# Mutating a nanobody against a DUF3224 protein

The target was a DUF3224 domain-containing protein from the Terrabacteria group.

Target sequence: MLGDLIGEEQGRITVQRVLPSEHGLPPSVETTFQASGTLLGVTISDMGTYVGTLRPDGTLYGTGTGVIMSPDGAFASWQGTGVGTLGEGGTVSWRGSIVYLSDSPAFAGLRGVAGAFEWETDQSGKASGKLWAWR

Starting nanobody, numbered sequentially along the chain: EVQLVESGGGLVQPGRSLTLSCAASGFTFSLGVPTWYRQAPGKQRELVAFILDGVIDYADSVKGRFTISRDNAKNSIYLQMNSLRPEDTALYYCAASRGNNPYAIFKPAYWGQGTQVTVSS

Modelled complex:
Amino acid sequence: MLGDLIGEEQGRITVQRVLPSEHGLPPSVETTFQASGTLLGVTISDMGTYVGTLRPDGTLYGTGTGVIMSPDGAFASWQGTGVGTLGEGGTVSWRGSIVYLSDSPAFAGLRGVAGAFEWETDQSGKASGKLWAWR
Amino acid sequence: EVQLVESGGGLVQPGRSLTLSCAASGFTFSLGVPTWYRQAPGKQRELVAFILDGVIDYADSVKGRFTISRDNAKNSIYLQMNSLRPEDTALYYCAASRGNNPYAIFKPAYWGQGTQVTVSS
Repeated sequence: MLGDLIGEEQGRITVQRVLPSEHGLPPSVETTFQASGTLLGVTISDMGTYVGTLRPDGTLYGTGTGVIMSPDGAFASWQGTGVGTLGEGGTVSWRGSIVYLSDSPAFAGLRGVAGAFEWETDQSGKASGKLWAWR
Repeated sequence: EVQLVESGGGLVQPGRSLTLSCAASGFTFSLGVPTWYRQAPGKQRELVAFILDGVIDYADSVKGRFTISRDNAKNSIYLQMNSLRPEDTALYYCAASRGNNPYAIFKPAYWGQGTQVTVSS
């Protein structure tokens, strides 16, 4: 059962790179972003990179990693995987799972938790995300 | 209102060439992501070529035979199709999106009506 909303972010795509696929078109896209928000009530910054690849059914498959930091020096890393639904002009609505690794006491609530995320990107490069704990 | 209008389609023999044109109004190709798509009978629409921030690429089936280009003065894009084959028979669409979002290549915001290319002996 999905549990509480434990995180929210607003951000921007900072870099996108079109990567060659093994068989030409369609290419993969590597995206790097910066965001800020809250996680477990802690103010955070989040920086990540993910690669999205178009699947034959017209959806995107994506994998990524990133780091999260608080102003007080709390730190976590994450790995995520998801499926993206394309909108016109290259908007993407992502749904997926995320796991974290942290030694910081502020993020102790992430231990053993599988996250479910939503991540939305628009045509201008604005992004927003939400994170729920799956319990 | 954005309009994309393709022209230059027709019936040609295998091995010959055609040039497709697409003129835009209400949209500036140099500020967007122009693409060519095609749809053969009974098949899904497929990406043929794109221009993104000066990067140009093509579907493997047309590399070396087709060339996409842009004329900013005429606000037009072109598809030069050489060495045409029967399997190139399709309705060819001009498509585009504003900005430089790479995912727009896969789902353009604006589409033309298409121009038919038929390659047969």

All structures and shifts in binding described here were computed, not measured.

## F50L/D57A/A104K

Computed binding fell sharply with F50L/D57A/A104K, so the starting nanobody remained the baseline. The binder's F50 and D57, in CDR2, had rested against target L25, and A104 in CDR3 against target G89. The mutant could not be placed reliably. Smaller side chains around L25 or a bulky lysine beside G89 could each be responsible.

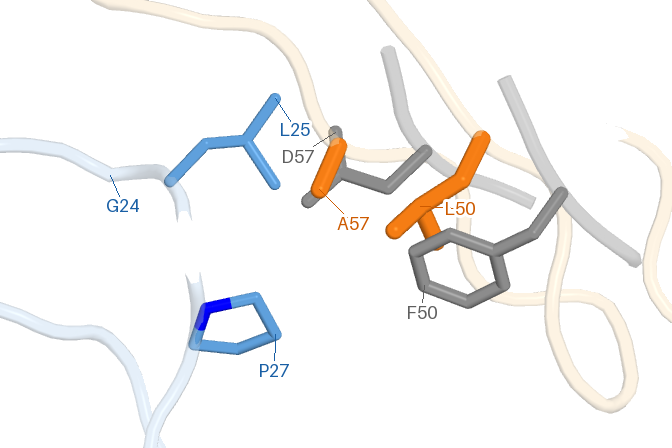
F50L and D57A near target G24, L25 and P27, with old side chains in gray, new ones in orange and target residues in blue. Throughout, dashed lines are the polar contacts of just the one model drawn; the text counts only contacts that most of the models share.

## A59V/P102S

A59V/P102S scored below the baseline and was dropped. Binder A59 had only grazed target L25, whereas P102 in CDR3 lay against target Q16 and V29. No dependable binding mode emerged afterward. Serine lacks proline's rigid, nonpolar ring and may have loosened the loop, though the valine could also have contributed.

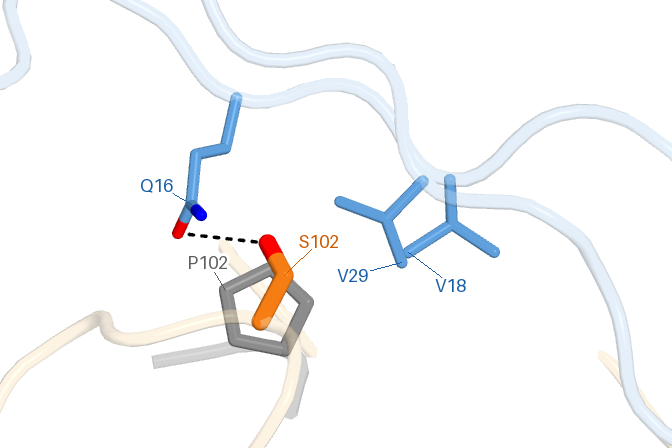
P102S beside target Q16, V18 and V29.

## D57E/Y58W/A104N

By the model, D57E/Y58W/A104N was far less likely to bind, and it was discarded. Binder D57 and, more faintly, Y58 had touched target L25, while A104 met target G89. All three side chains grew, so crowding is plausible, but there was no trustworthy complex to confirm it.

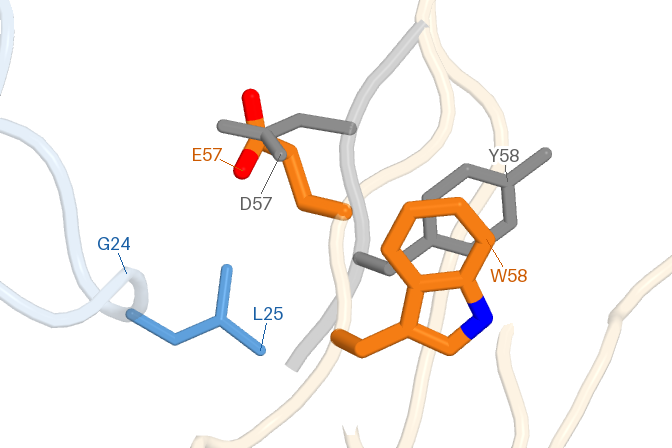
D57E and Y58W next to target G24 and L25.

## F29S/A109D

With F29S/A109D, computed binding went up, and this design became the baseline. Binder A109 in CDR3 had only skimmed target E88 and G89, but aspartate hydrogen-bonded to the G89 backbone. Glycine leaves its backbone accessible, which suits a short polar partner.

That bond may have outweighed the loss of contact between binder A104 and target G89, and between binder K107 and target G87. Binder position 29 in CDR1 made no lasting contact before or after, although an indirect effect remains possible.

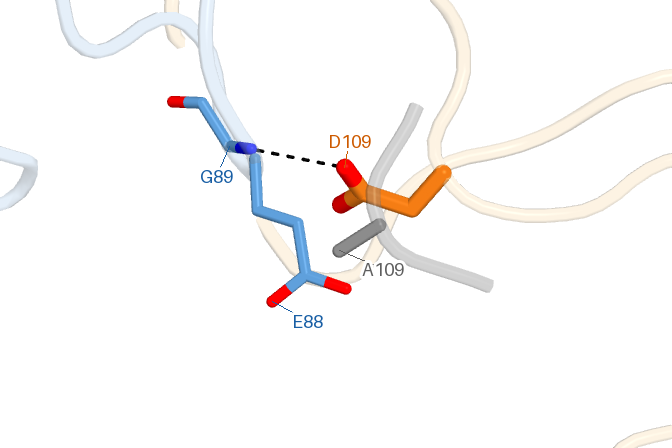
A109D alongside target E88 and G89.

## L52V

The modelled interface improved with L52V, which was carried forward. Leucine at this CDR2 position had hardly engaged target V18, while the shorter, branched valine settled against it.

Binder F50 now reached V18 too, and binder Y103 gained contact with target G52 and a hydrogen bond to the backbone of target V29, although binder F106 lost target L86. The smaller residue may have let the neighboring surfaces fit more closely.

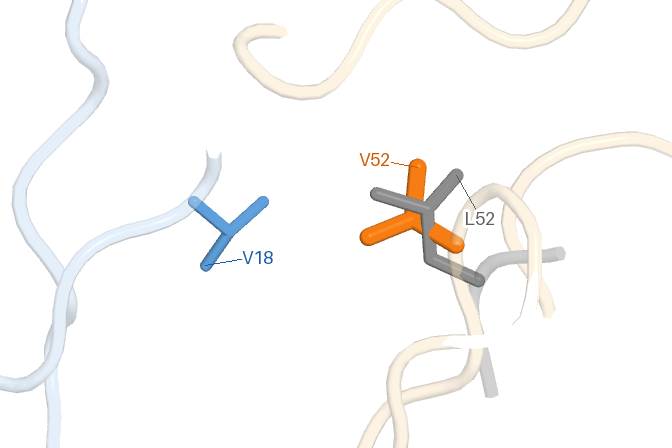
L52V and target V18.

## R98L/A104S/D109A

R98L/A104S/D109A scored far below the new baseline and was not kept. In CDR3, binder position 98 lost its faint contact with target E88 and G89, while S104 moved against G89. Alanine at binder position 109 gave up the hydrogen bond to G89 and most of the contact with E88.

Binder K107 gained a backbone bond to target G89, but Y103 lost its bond to target V29 and its contact with target G52. Rearranging this edge of the interface may have unsettled its center.

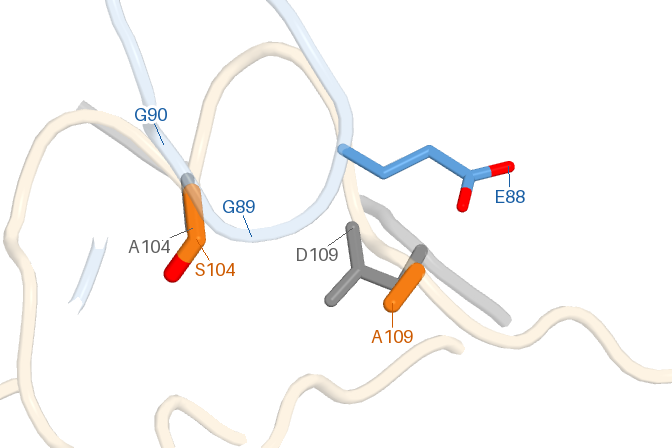
A104S and D109A with target E88, G89 and G90.

## F106R

On its own, F106R sent computed binding steeply down, leaving the baseline unchanged. This CDR3 phenylalanine had covered a nonpolar patch formed by target P26, P27, V29, L54 and L60. Arginine stayed against L54 and hydrogen-bonded to the P26 backbone, but the nanobody shifted, and its L47 and F50 came away from target L25. A flexible, charged side chain appears to be a poor substitute for an aromatic ring here.

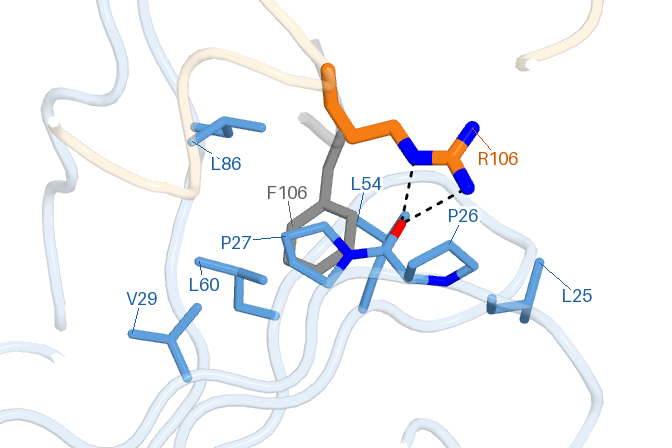
F106R among target L25, P26, P27, V29, L54, L60 and L86.

## N101Q/Y103L/D109Y

The modelled interface deteriorated badly with N101Q/Y103L/D109Y, and the design was set aside. Binder Q101 traded a hydrogen bond to the backbone of target G90 for one to that of target D122. Binder L103 still touched target V29, L60 and G90, but lost G52, L86, V92 and the tyrosine's bond to V29. Binder Y109 lay against target E88 without bonding to G89. Each mutation removed an existing hydrogen bond, so any of them may have mattered.

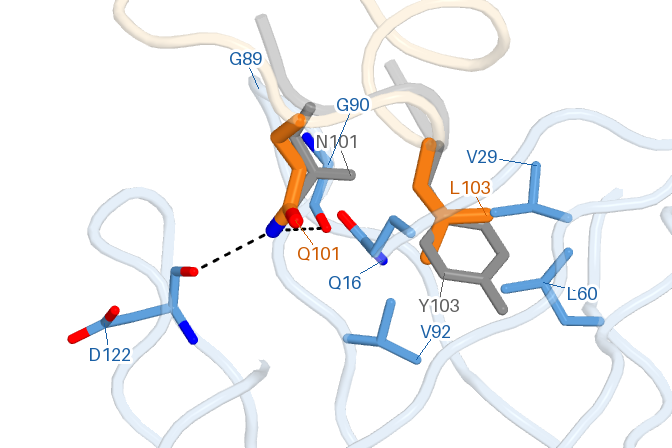
N101Q and Y103L with target residues including V29, L60, G90, V92 and D122.

## Y103W/I105R

Y103W/I105R made binding much less likely, by the model, and was rejected. Binder Y103 had nestled among target V29, G52, L60, L86, G90 and V92, while I105 just brushed target P27. The mutant found no convincing placement. Tryptophan is larger than tyrosine and lacks its hydroxyl, and arginine brings charge near a nonpolar surface, so both are suspects.

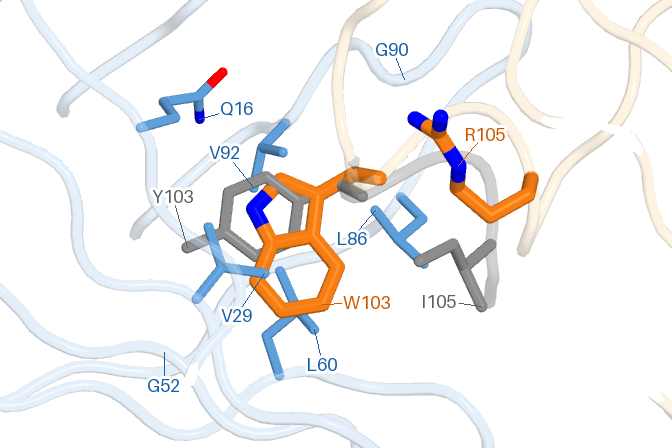
Y103W and I105R with target residues including V29, G52, L60, L86 and V92.

## F50M/K107R

Computed binding went down with F50M/K107R, so neither mutation was retained. Methionine at binder position 50 kept target L25 and P27 but lost V18. Arginine at binder position 107 touched target L86 and G87, yet lacked lysine's hydrogen bond to the L86 backbone. Both swaps preserved general character, which suggests that exact shape matters at one or both sites.

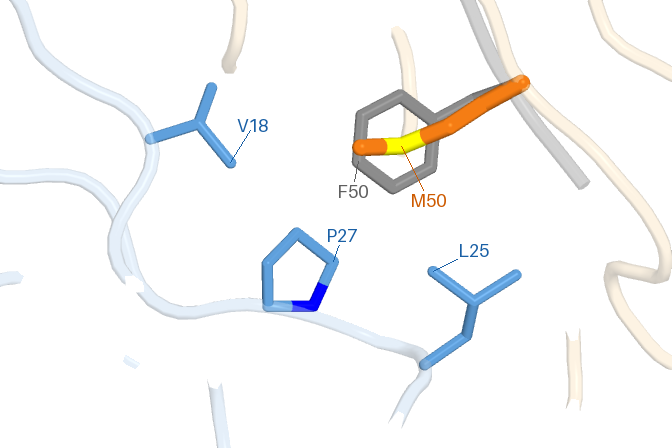
F50M near target V18, L25 and P27.

## P102R/F106L

P102R/F106L landed far below the baseline and went no further. Binder R102 preserved proline's contacts with target Q16, V18 and V29 and added a backbone hydrogen bond to Q16. Binder L106, however, retained only target L54 from the phenylalanine's broad patch. That loss is the more visible explanation and hints that being nonpolar is not enough, though a cost from replacing proline cannot be excluded.

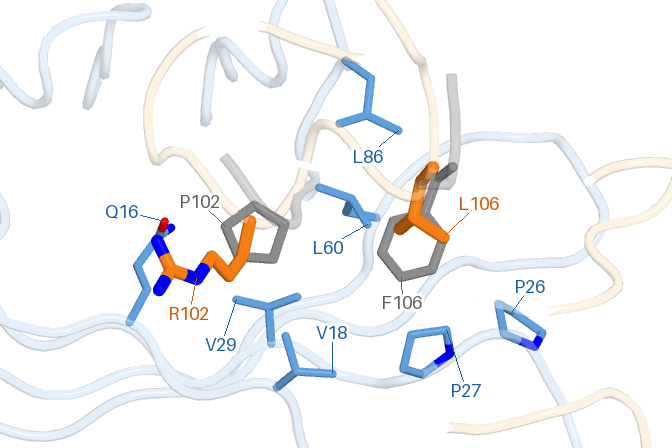
P102R and F106L with target Q16, V18, P26, P27, V29, L60 and L86.

## L31I/P34V/V55E

L31I/P34V/V55E scored above the baseline and replaced it. Binder positions 31 and 34 in CDR1 had no persistent contact with the target in either form. In CDR2, binder V55 had touched target V18, and glutamate gave that up. The contacts do not explain the gain, and no single mutation can be credited.

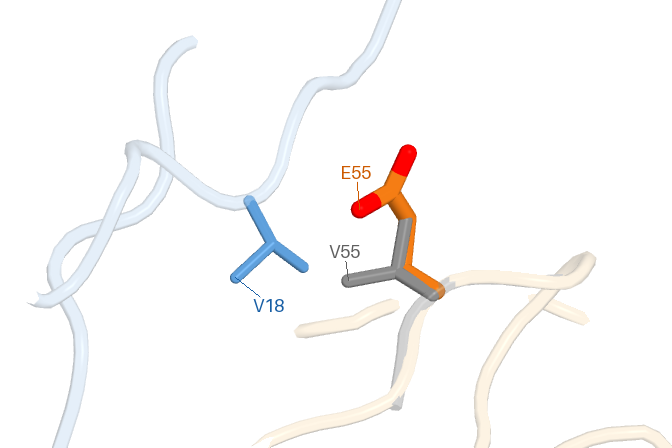
V55E shown with target V18.

## A59V/A104D/I105D

A large drop in computed binding followed A59V/A104D/I105D, and the baseline stood. Binder A59 had by now been resting against target L25, with A104 lightly touching target G89 and G90, and I105 grazing target V18. The model could not settle on a complex for the mutant. Adjacent aspartates between the binder's Y103 and F106 may be costly to bury, or valine may have crowded target L25.

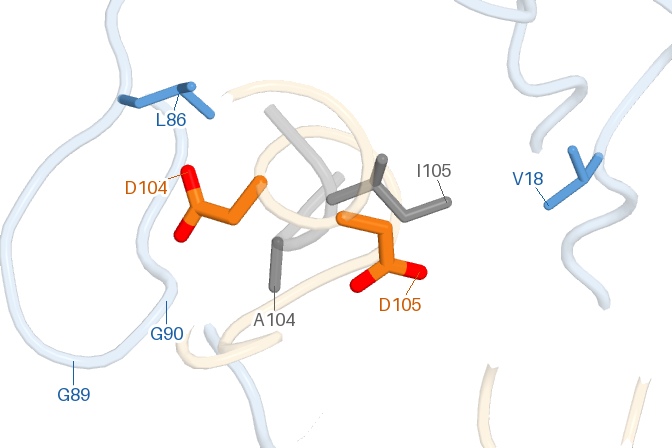
A104D and I105D near target V18, L86, G89 and G90.

## D57T/F106I

The model rated D57T/F106I far less likely to bind, and it was dropped. Binder D57 had leaned on target L25, while F106 spanned target P26, P27, V29, L54, L60 and L86. No reliable arrangement was found after the change. Isoleucine probably cannot cover the same area as the ring, in keeping with the arginine and leucine variants, although D57T was not tested alone.

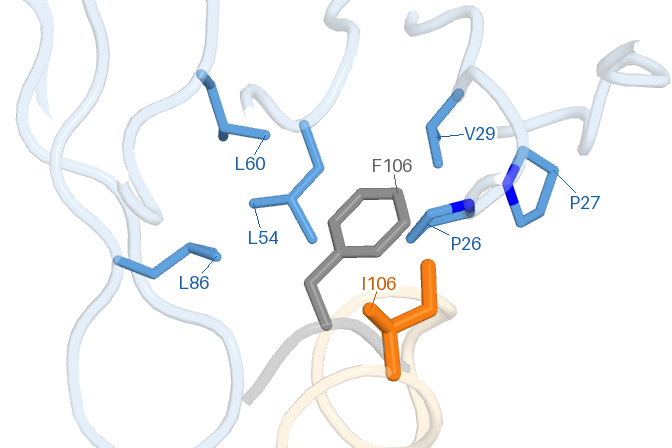
F106I amid target P26, P27, V29, L54, L60 and L86.

## F50Y/P102V

With F50Y/P102V the modelled interface deteriorated, so the baseline was kept. Binder Y50 lost the phenylalanine's contacts with target L25 and P27 and scarcely reached V18. Binder V102 held on to target V29 and made a backbone hydrogen bond to Q16, but lost V18. The added hydroxyl may suit this nonpolar spot poorly, and removing proline may have altered the loop, since binder Y103 also left target G52.

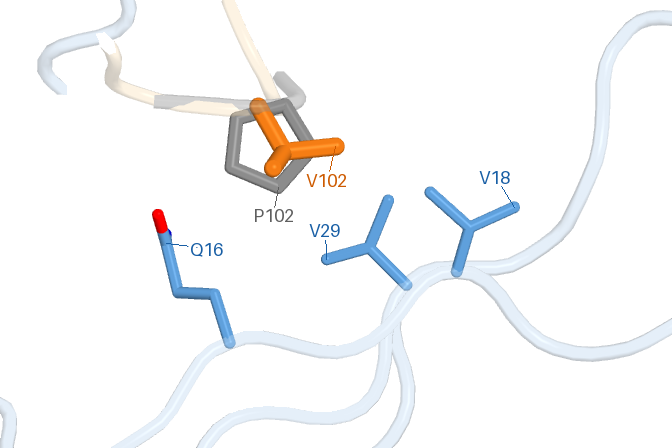
P102V beside target Q16, V18 and V29.

## V34A/A104S/D109A

V34A/A104S/D109A scored below the baseline and was not adopted. Binder position 34 still had no regular target contact, S104 met target G89, and A109 lost the aspartate's hold on target E88 and G89. As in the earlier design containing A104S/D109A, binder Y103 lost its bond to target V29 and its contact with target G52. The repetition implicates this pair without separating the two mutations.

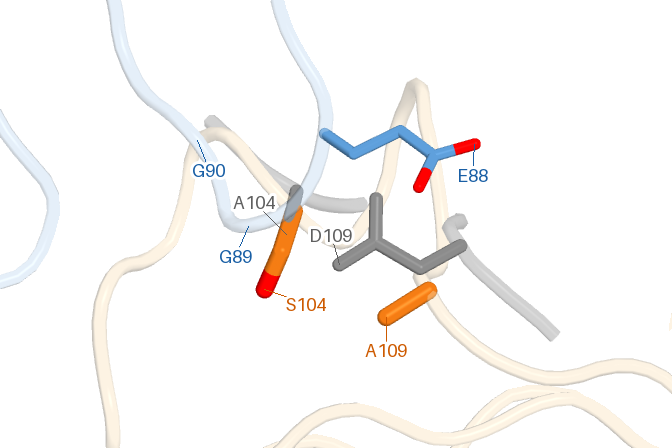
A104S and D109A next to target E88, G89 and G90.

## F29S/L31I/P34V/L52V/V55E/A109D

The best design combined F29S/A109D, L52V and L31I/P34V/V55E. Its computed binding was far above that of the starting nanobody, though its interface was predicted with only moderate confidence.

Final sequence: EVQLVESGGGLVQPGRSLTLSCAASGFTSSIGVVTWYRQAPGKQRELVAFIVDGEIDYADSVKGRFTISRDNAKNSIYLQMNSLRPEDTALYYCAASRGNNPYAIFKPDYWGQGTQVTVSS

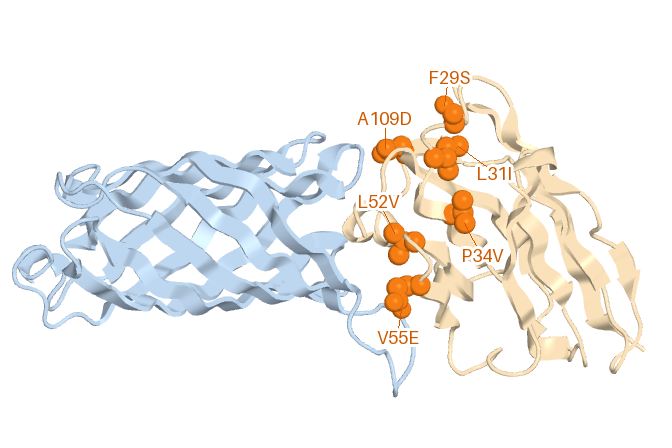
The whole final complex, with the target in pale blue, the binder in pale orange and side chains that differ from the start as orange spheres.

## What this target wants from a binder

The predictions favor a CDR3 that lays aromatic rings on the target's nonpolar surface around V29, L60 and L86. At binder position 103, tyrosine combines broad contact with a hydrogen bond to the target backbone. At 106, phenylalanine extends to target P26, P27 and L54, and it has the most direct support, since replacing it alone with arginine sharply lowered computed binding. Proline at binder position 102 adds cover over target Q16, V18 and V29.

Around this core, the model prefers polar side chains that reach the target's backbone: binder N101 to target G90, K107 to target L86, and D109 to target G89. On the other flank, binder L47, F50, D57 and A59 gather around target L25, with phenylalanine at 50 also reaching target V18 and P27. Valine was favored over leucine at binder position 52, although its own contact was not a steady feature of the final interface.

The predictions argue against replacing the binder's aromatics at 50, 103 and 106, removing its proline at 102, or giving up those backbone hydrogen bonds. Every design that enlarged binder A104 also scored lower. Most of these mutations came in combinations, so they are best read as cautions about where to make changes.